The site on the transcription antitermination protein NusB from Cardiobacteriaceae posed a mixed chemical problem. Aromatic and aliphatic side chains lay among amides and acids, so a binder had to cover greasy surface without leaving polar groups buried and unpaired. The starting minibinder had 86 residues and approached with two helices joined by a long loop. All structures and outcomes here were computed, and none was confirmed by experiment.

Target sequence: MSTANLRRQAIEQRSQARRQLLQGLYQWQIIGDDAEIVKENQMIDARAGEIDHDYFDAAWAYITTNTEQLDCCAADFIRRNMATLDPVEHAILWIGIYELTQRIDIHQNVIINEAVELAKQFGSDDGYKFVNGVLDQCAKRHRAR

Starting binder: SDEEEEREELKIILRSFIQDLVEIMMRLAMAGGDDDDDDDDDDDDYYDKKRDNKKHGKKRKLRRKILKILKAALVAAARMLRFLSQ

The first variant combined M30S, G33R, L74W and R82A, and predicted affinity fell steeply. Originally, binder Met30 lay against target Phe122, Leu74 against target Ile30 and Ile31, and Arg82 formed a salt bridge with target Asp33. The variant could not be placed reliably, and no single replacement could be blamed.

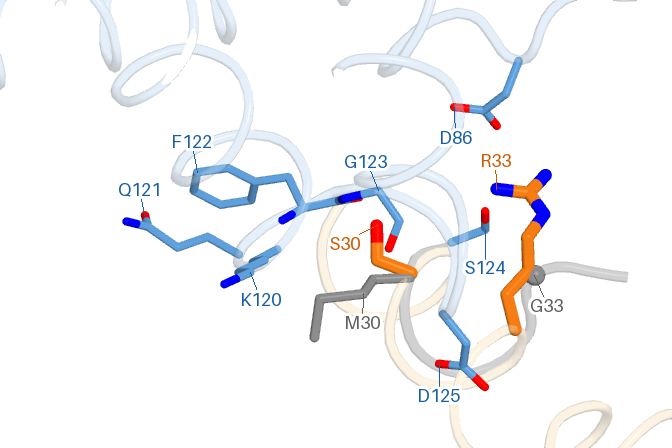
M30S and G33R overlaid on the earlier pose near target Phe122 and Ser124, with old side chains gray, new ones orange and target residues blue. In every panel, a dashed line is a polar contact in that particular model; the text counts only contacts that most of the models share.

R15Y, E23R, M26F and L74F together were predicted to be strongly deleterious, again leaving no trustworthy binding mode. Binder Met26 had nestled among target Leu22, Gln23, Tyr26, Val88 and Phe122. A rigid ring may have fitted poorly where that flexible chain sat, although the other replacements could equally have been responsible.

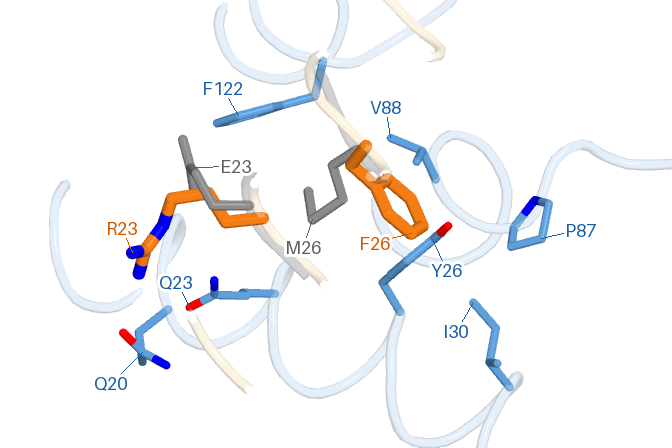
M26F and E23R overlaid on the earlier pose, with target Gln23, Tyr26, Val88 and Phe122.

The set R15Y, V22A, M30F and G33A was neutral in silico. Binder Tyr15 covered target Asn41 and Met43 as arginine had. Phe30 in the binder's loop spread onto target Asp86, Val88, Glu89 and Ser124, while the smaller Ala22 kept target Gln27 but lost Gln23 and Tyr26. Gain and loss may have cancelled.

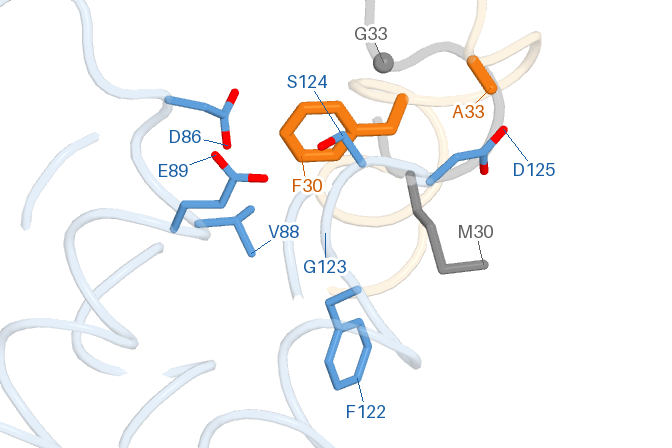
M30F and G33A beside target Val88, Glu89, Phe122 and Ser124.

R27Q left predicted affinity essentially unchanged. Arg27, on the binder's first helix, had leaned on target Phe122, whereas glutamine found no lasting partner. That contact appeared dispensable.

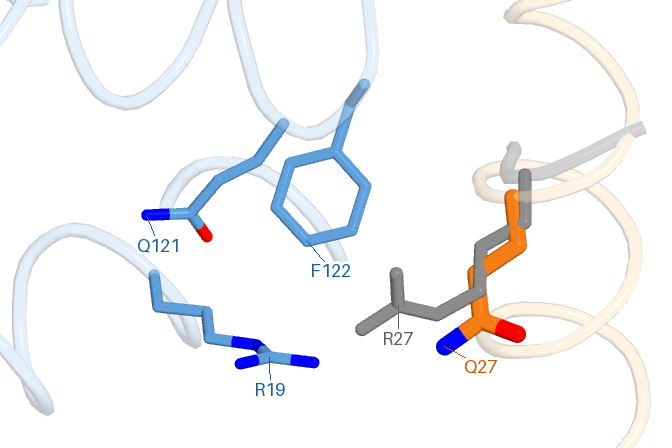
R27Q near target Gln121 and Phe122.

With M25Q, predicted affinity rose. Binder Met25 had simply rested against target Tyr26; glutamine preserved the packing and added a hydrogen bond to that tyrosine. An amide of similar length plausibly suited a ring bearing a polar hydroxyl. Binder Val75 also gained contact with target Ile30, and this variant became the current lead.

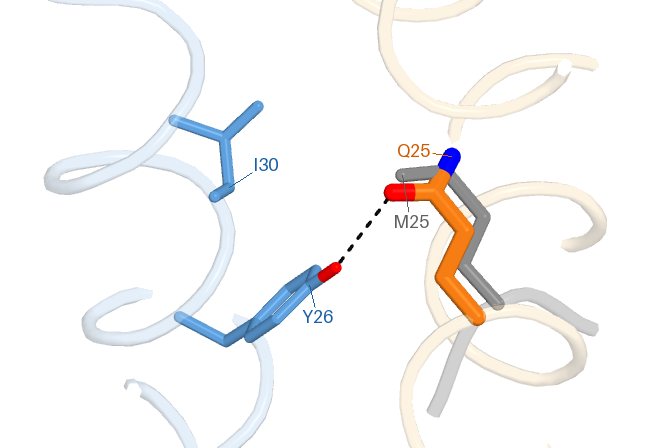
M25Q with target Tyr26 and Ile30.

D34S was predicted to be neutral. Asp34 in the binder's loop had sat near the like charge of target Asp126, and serine only grazed target Asp125. Any repulsion removed was probably weak.

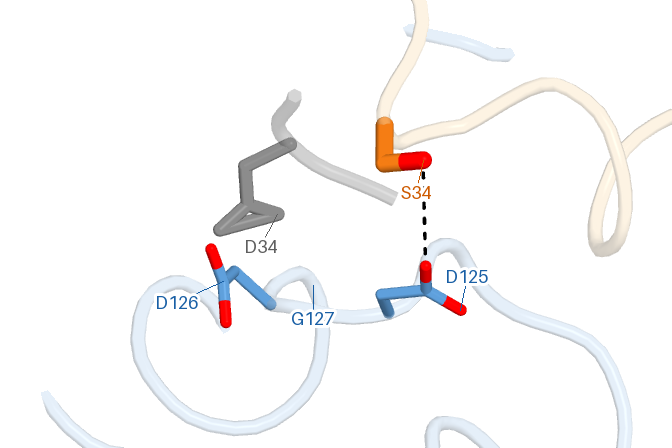
D34S near target Asp125 and Asp126.

I18M performed on a par with the current lead in silico. Binder Ile18 had brushed target Gln27, and methionine reached Ile31 as well, but apparently too lightly to matter.

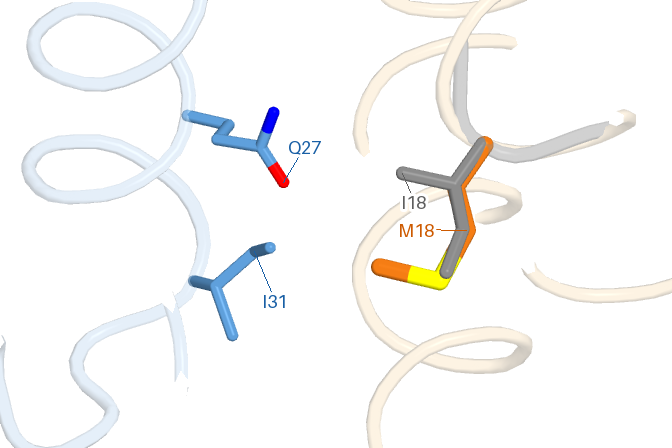
I18M beside target Gln27 and Ile31.

Shortening an amide through Q19N lowered predicted affinity. Neither side chain held a consistent target contact in this comparison, so the contacts did not explain the loss. Asparagine's poorer helix propensity might have weakened the binder's first helix.

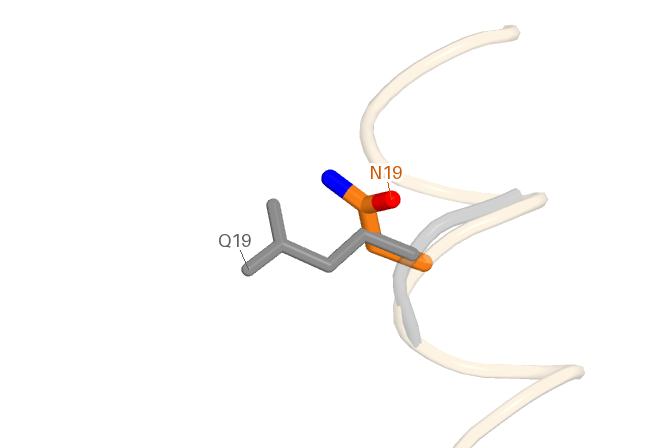
Q19N, with no target residue near enough to be drawn.

Q25K underperformed by a wide margin in silico. Binder Lys25 still touched target Tyr26, but the hydrogen bond vanished and the binder adopted a different pose. Since methionine had also lacked that bond and fared much better, placing a charge here probably carried its own cost.

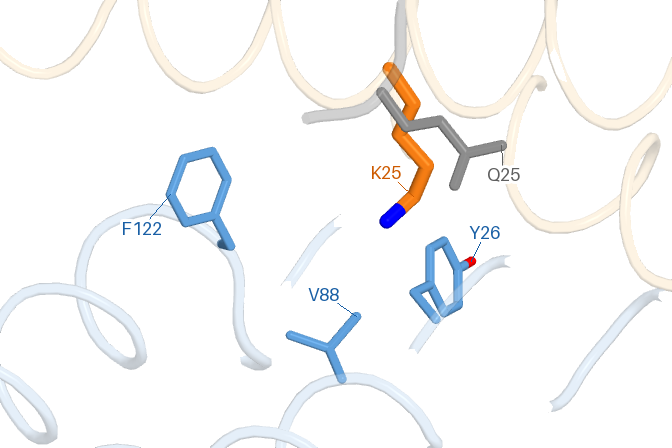
Q25K with the old binder overlaid on the new pose, near target Tyr26, Val88 and Phe122.

Predicted affinity dropped sharply with E23N, M26T, R27F and L74I, and no dependable pose emerged. In the current lead, binder Glu23 hydrogen-bonded to target Gln23, and Arg27 to the backbone of target Gln121. Those bonds were put at risk just as β-branched residues replaced binder Met26 and Leu74, so the causes could not be separated.

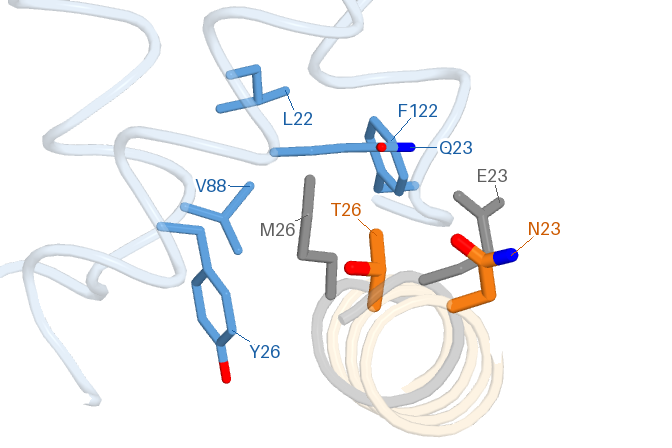
M26T and E23N overlaid on the earlier pose, with target Leu22, Gln23, Tyr26 and Phe122.

A variant carrying E23K, M30V, G32F and L74Q was likewise predicted to be highly deleterious and could not be positioned with confidence. It reversed the charge of binder Glu23, shortened the loop residue that touched target Val88 and Phe122, and put an amide where leucine had met target Ile30 and Ile31. Any of these could have disturbed the fit.

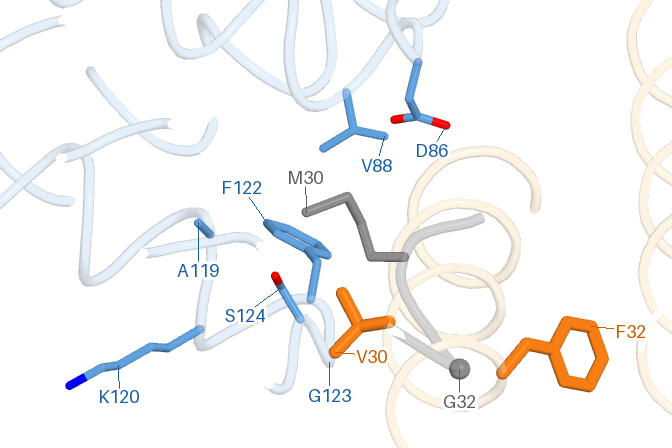
M30V and G32F overlaid on the earlier pose near target Val88, Phe122 and Ser124.

R82K made no appreciable difference to predicted affinity. Lysine, on the binder's second helix, retained the salt bridge to target Asp33, suggesting that either cation would serve.

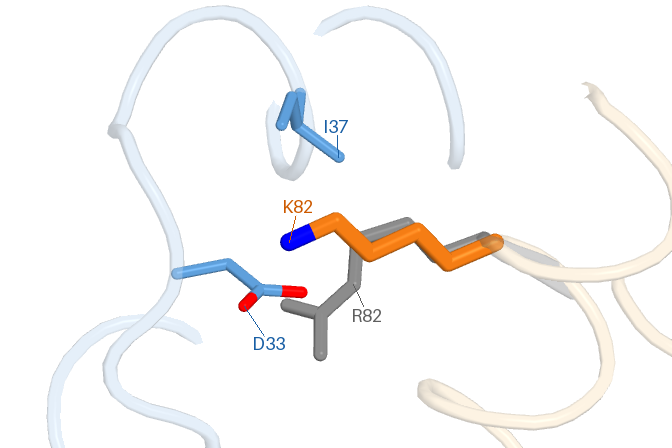
R82K with target Asp33 and Ile37.

Combining A31Q, D34S, R82K and L84A caused a large fall in predicted affinity. The pose shifted, none of the new side chains engaged the target steadily, and the bridge to target Asp33 was lost. D34S and R82K had each been neutral alone, which pointed to A31Q, L84A or the combination. Binder Leu84 had no steady target contact but may have supported the fold.

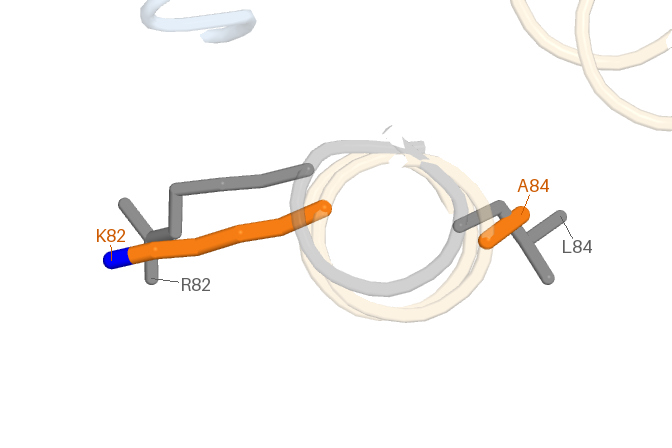
R82K and L84A with the old binder overlaid on the new pose and no target residue close enough to be drawn.

V22T, R27A, A29V and M30K were jointly neutral in silico. Binder Thr22 added a hydrogen bond to target Gln27, Val29 settled against target Val88, and Lys30 bonded to the backbone of target Lys120. These gains were perhaps offset, since binder Ala27 gave up arginine's contacts and Glu23 lost its bond to target Gln23.

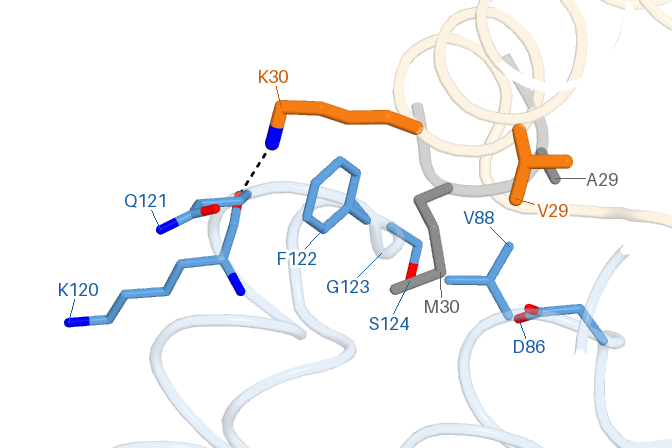
M30K and A29V near target Val88, Lys120 and Phe122.

R82Y was predicted to be deleterious. Binder Tyr82 lay against target Ile37 but could not form the salt bridge to Asp33, and the new packing seemed a poor exchange for the charge pair.

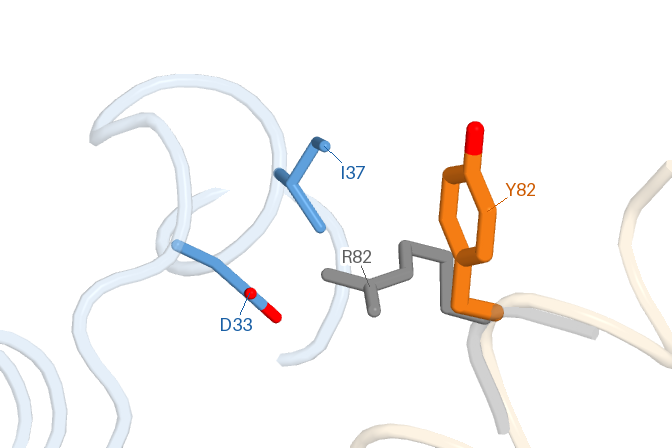
R82Y beside target Asp33 and Ile37.

The variant with V22T, D41N, V75H and A78H outperformed the current lead in silico. Binder Thr22, similar in shape to valine, packed against target Gln23, Tyr26 and Gln27 and hydrogen-bonded to Gln27. On the second helix, Val75 and Ala78 had offered only nonpolar contact with target Ile30 and Ile31. His75 covered both isoleucines and bonded to the backbone of Ile30, while His78 kept Ile31 and bonded to target Asp33 and Asn41. The binder's own Asn41, like the aspartate before it, made no steady contact.

Imidazole can both pack and hydrogen-bond, which plausibly suited this border between greasy and polar surface. The pose also shifted, however, and no replacement was tested alone. All four were carried forward into the current lead.

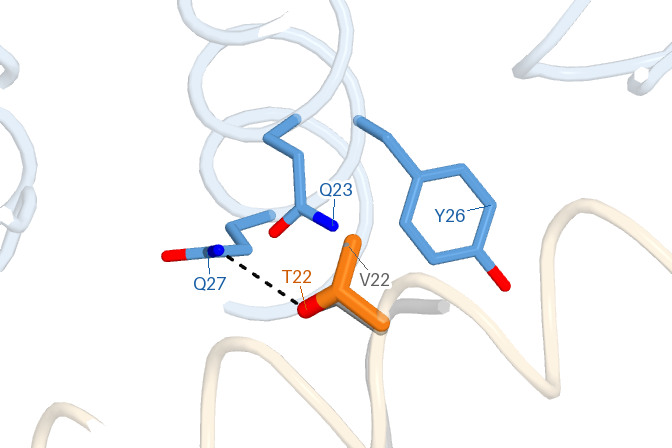
V22T with target Gln23, Tyr26 and Gln27.

Q19H, T22S, R27Q and L81Q together sent predicted affinity far down, with no credible pose. Binder Gln19 had by now hydrogen-bonded to target Gln20 and packed against Gln23 and Met43, while Leu81 rested on target Asn41. Serine also removed the methyl group of binder Thr22. R27Q had been neutral in the starting design, making the other replacements likelier suspects.

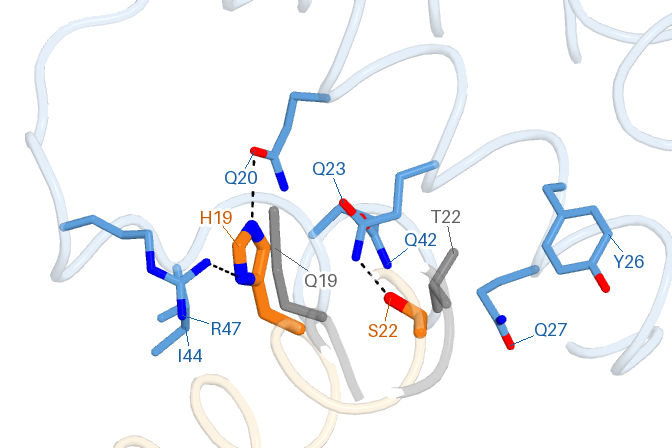
Q19H and T22S overlaid near target Gln20, Gln23, Tyr26 and Gln27.

R82Y, now made in the histidine-bearing lead, again underperformed in silico. Binder Arg82 had both paired with target Asp33 and touched Ile37; tyrosine did neither. Binder His78 also lost its bond to Asp33, though it gained one to target Gln27. In both backgrounds, the result suggested that this acid favored a cationic partner.

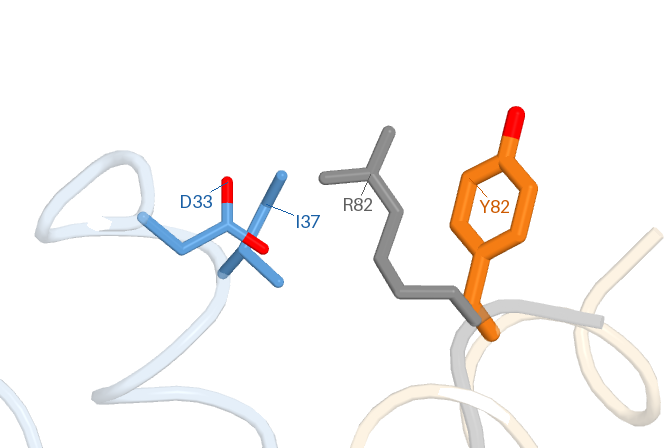
R82Y in the histidine-bearing design, with target Asp33 and Ile37.

The best design therefore carried V22T, M25Q, D41N, V75H and A78H. It far outperformed the starting binder in silico, and its interface was modelled with confidence.

Final binder: SDEEEEREELKIILRSFIQDLTEIQMRLAMAGGDDDDDDDNDDDDYYDKKRDNKKHGKKRKLRRKILKILKAALHAAHRMLRFLSQ

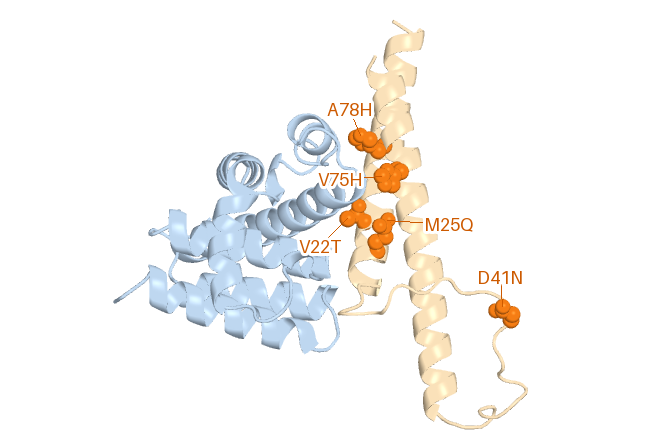
The final complex, with the target pale blue, the binder pale orange and side chains that differ from the start as orange spheres.

Taken together, the predictions favored nonpolar contacts bordered by hydrogen bonds. Binder Met26 occupied the patch around target Leu22, Tyr26, Val88 and Phe122, and Leu74 covered target Ile30 and Ile31. Every variant that replaced either lost a reliable pose, though always with other changes present, so keeping these aliphatic side chains was the cautious choice. The clearest single preference was for glutamine at binder position 25, facing target Tyr26. Threonine at 22 and histidines at 75 and 78 were favored as part of a group, pairing with target Gln27, the Ile30 backbone, Asp33 and Asn41. Binder position 82 did best with arginine or lysine opposite target Asp33, and position 19 preferred glutamine to asparagine.

The predictions argued against lysine at binder position 25, tyrosine at 82, and altering several interface positions on the assumption that each was harmless. Extra contact at binder position 18 or around loop position 30 brought no net predicted gain in the variants tried.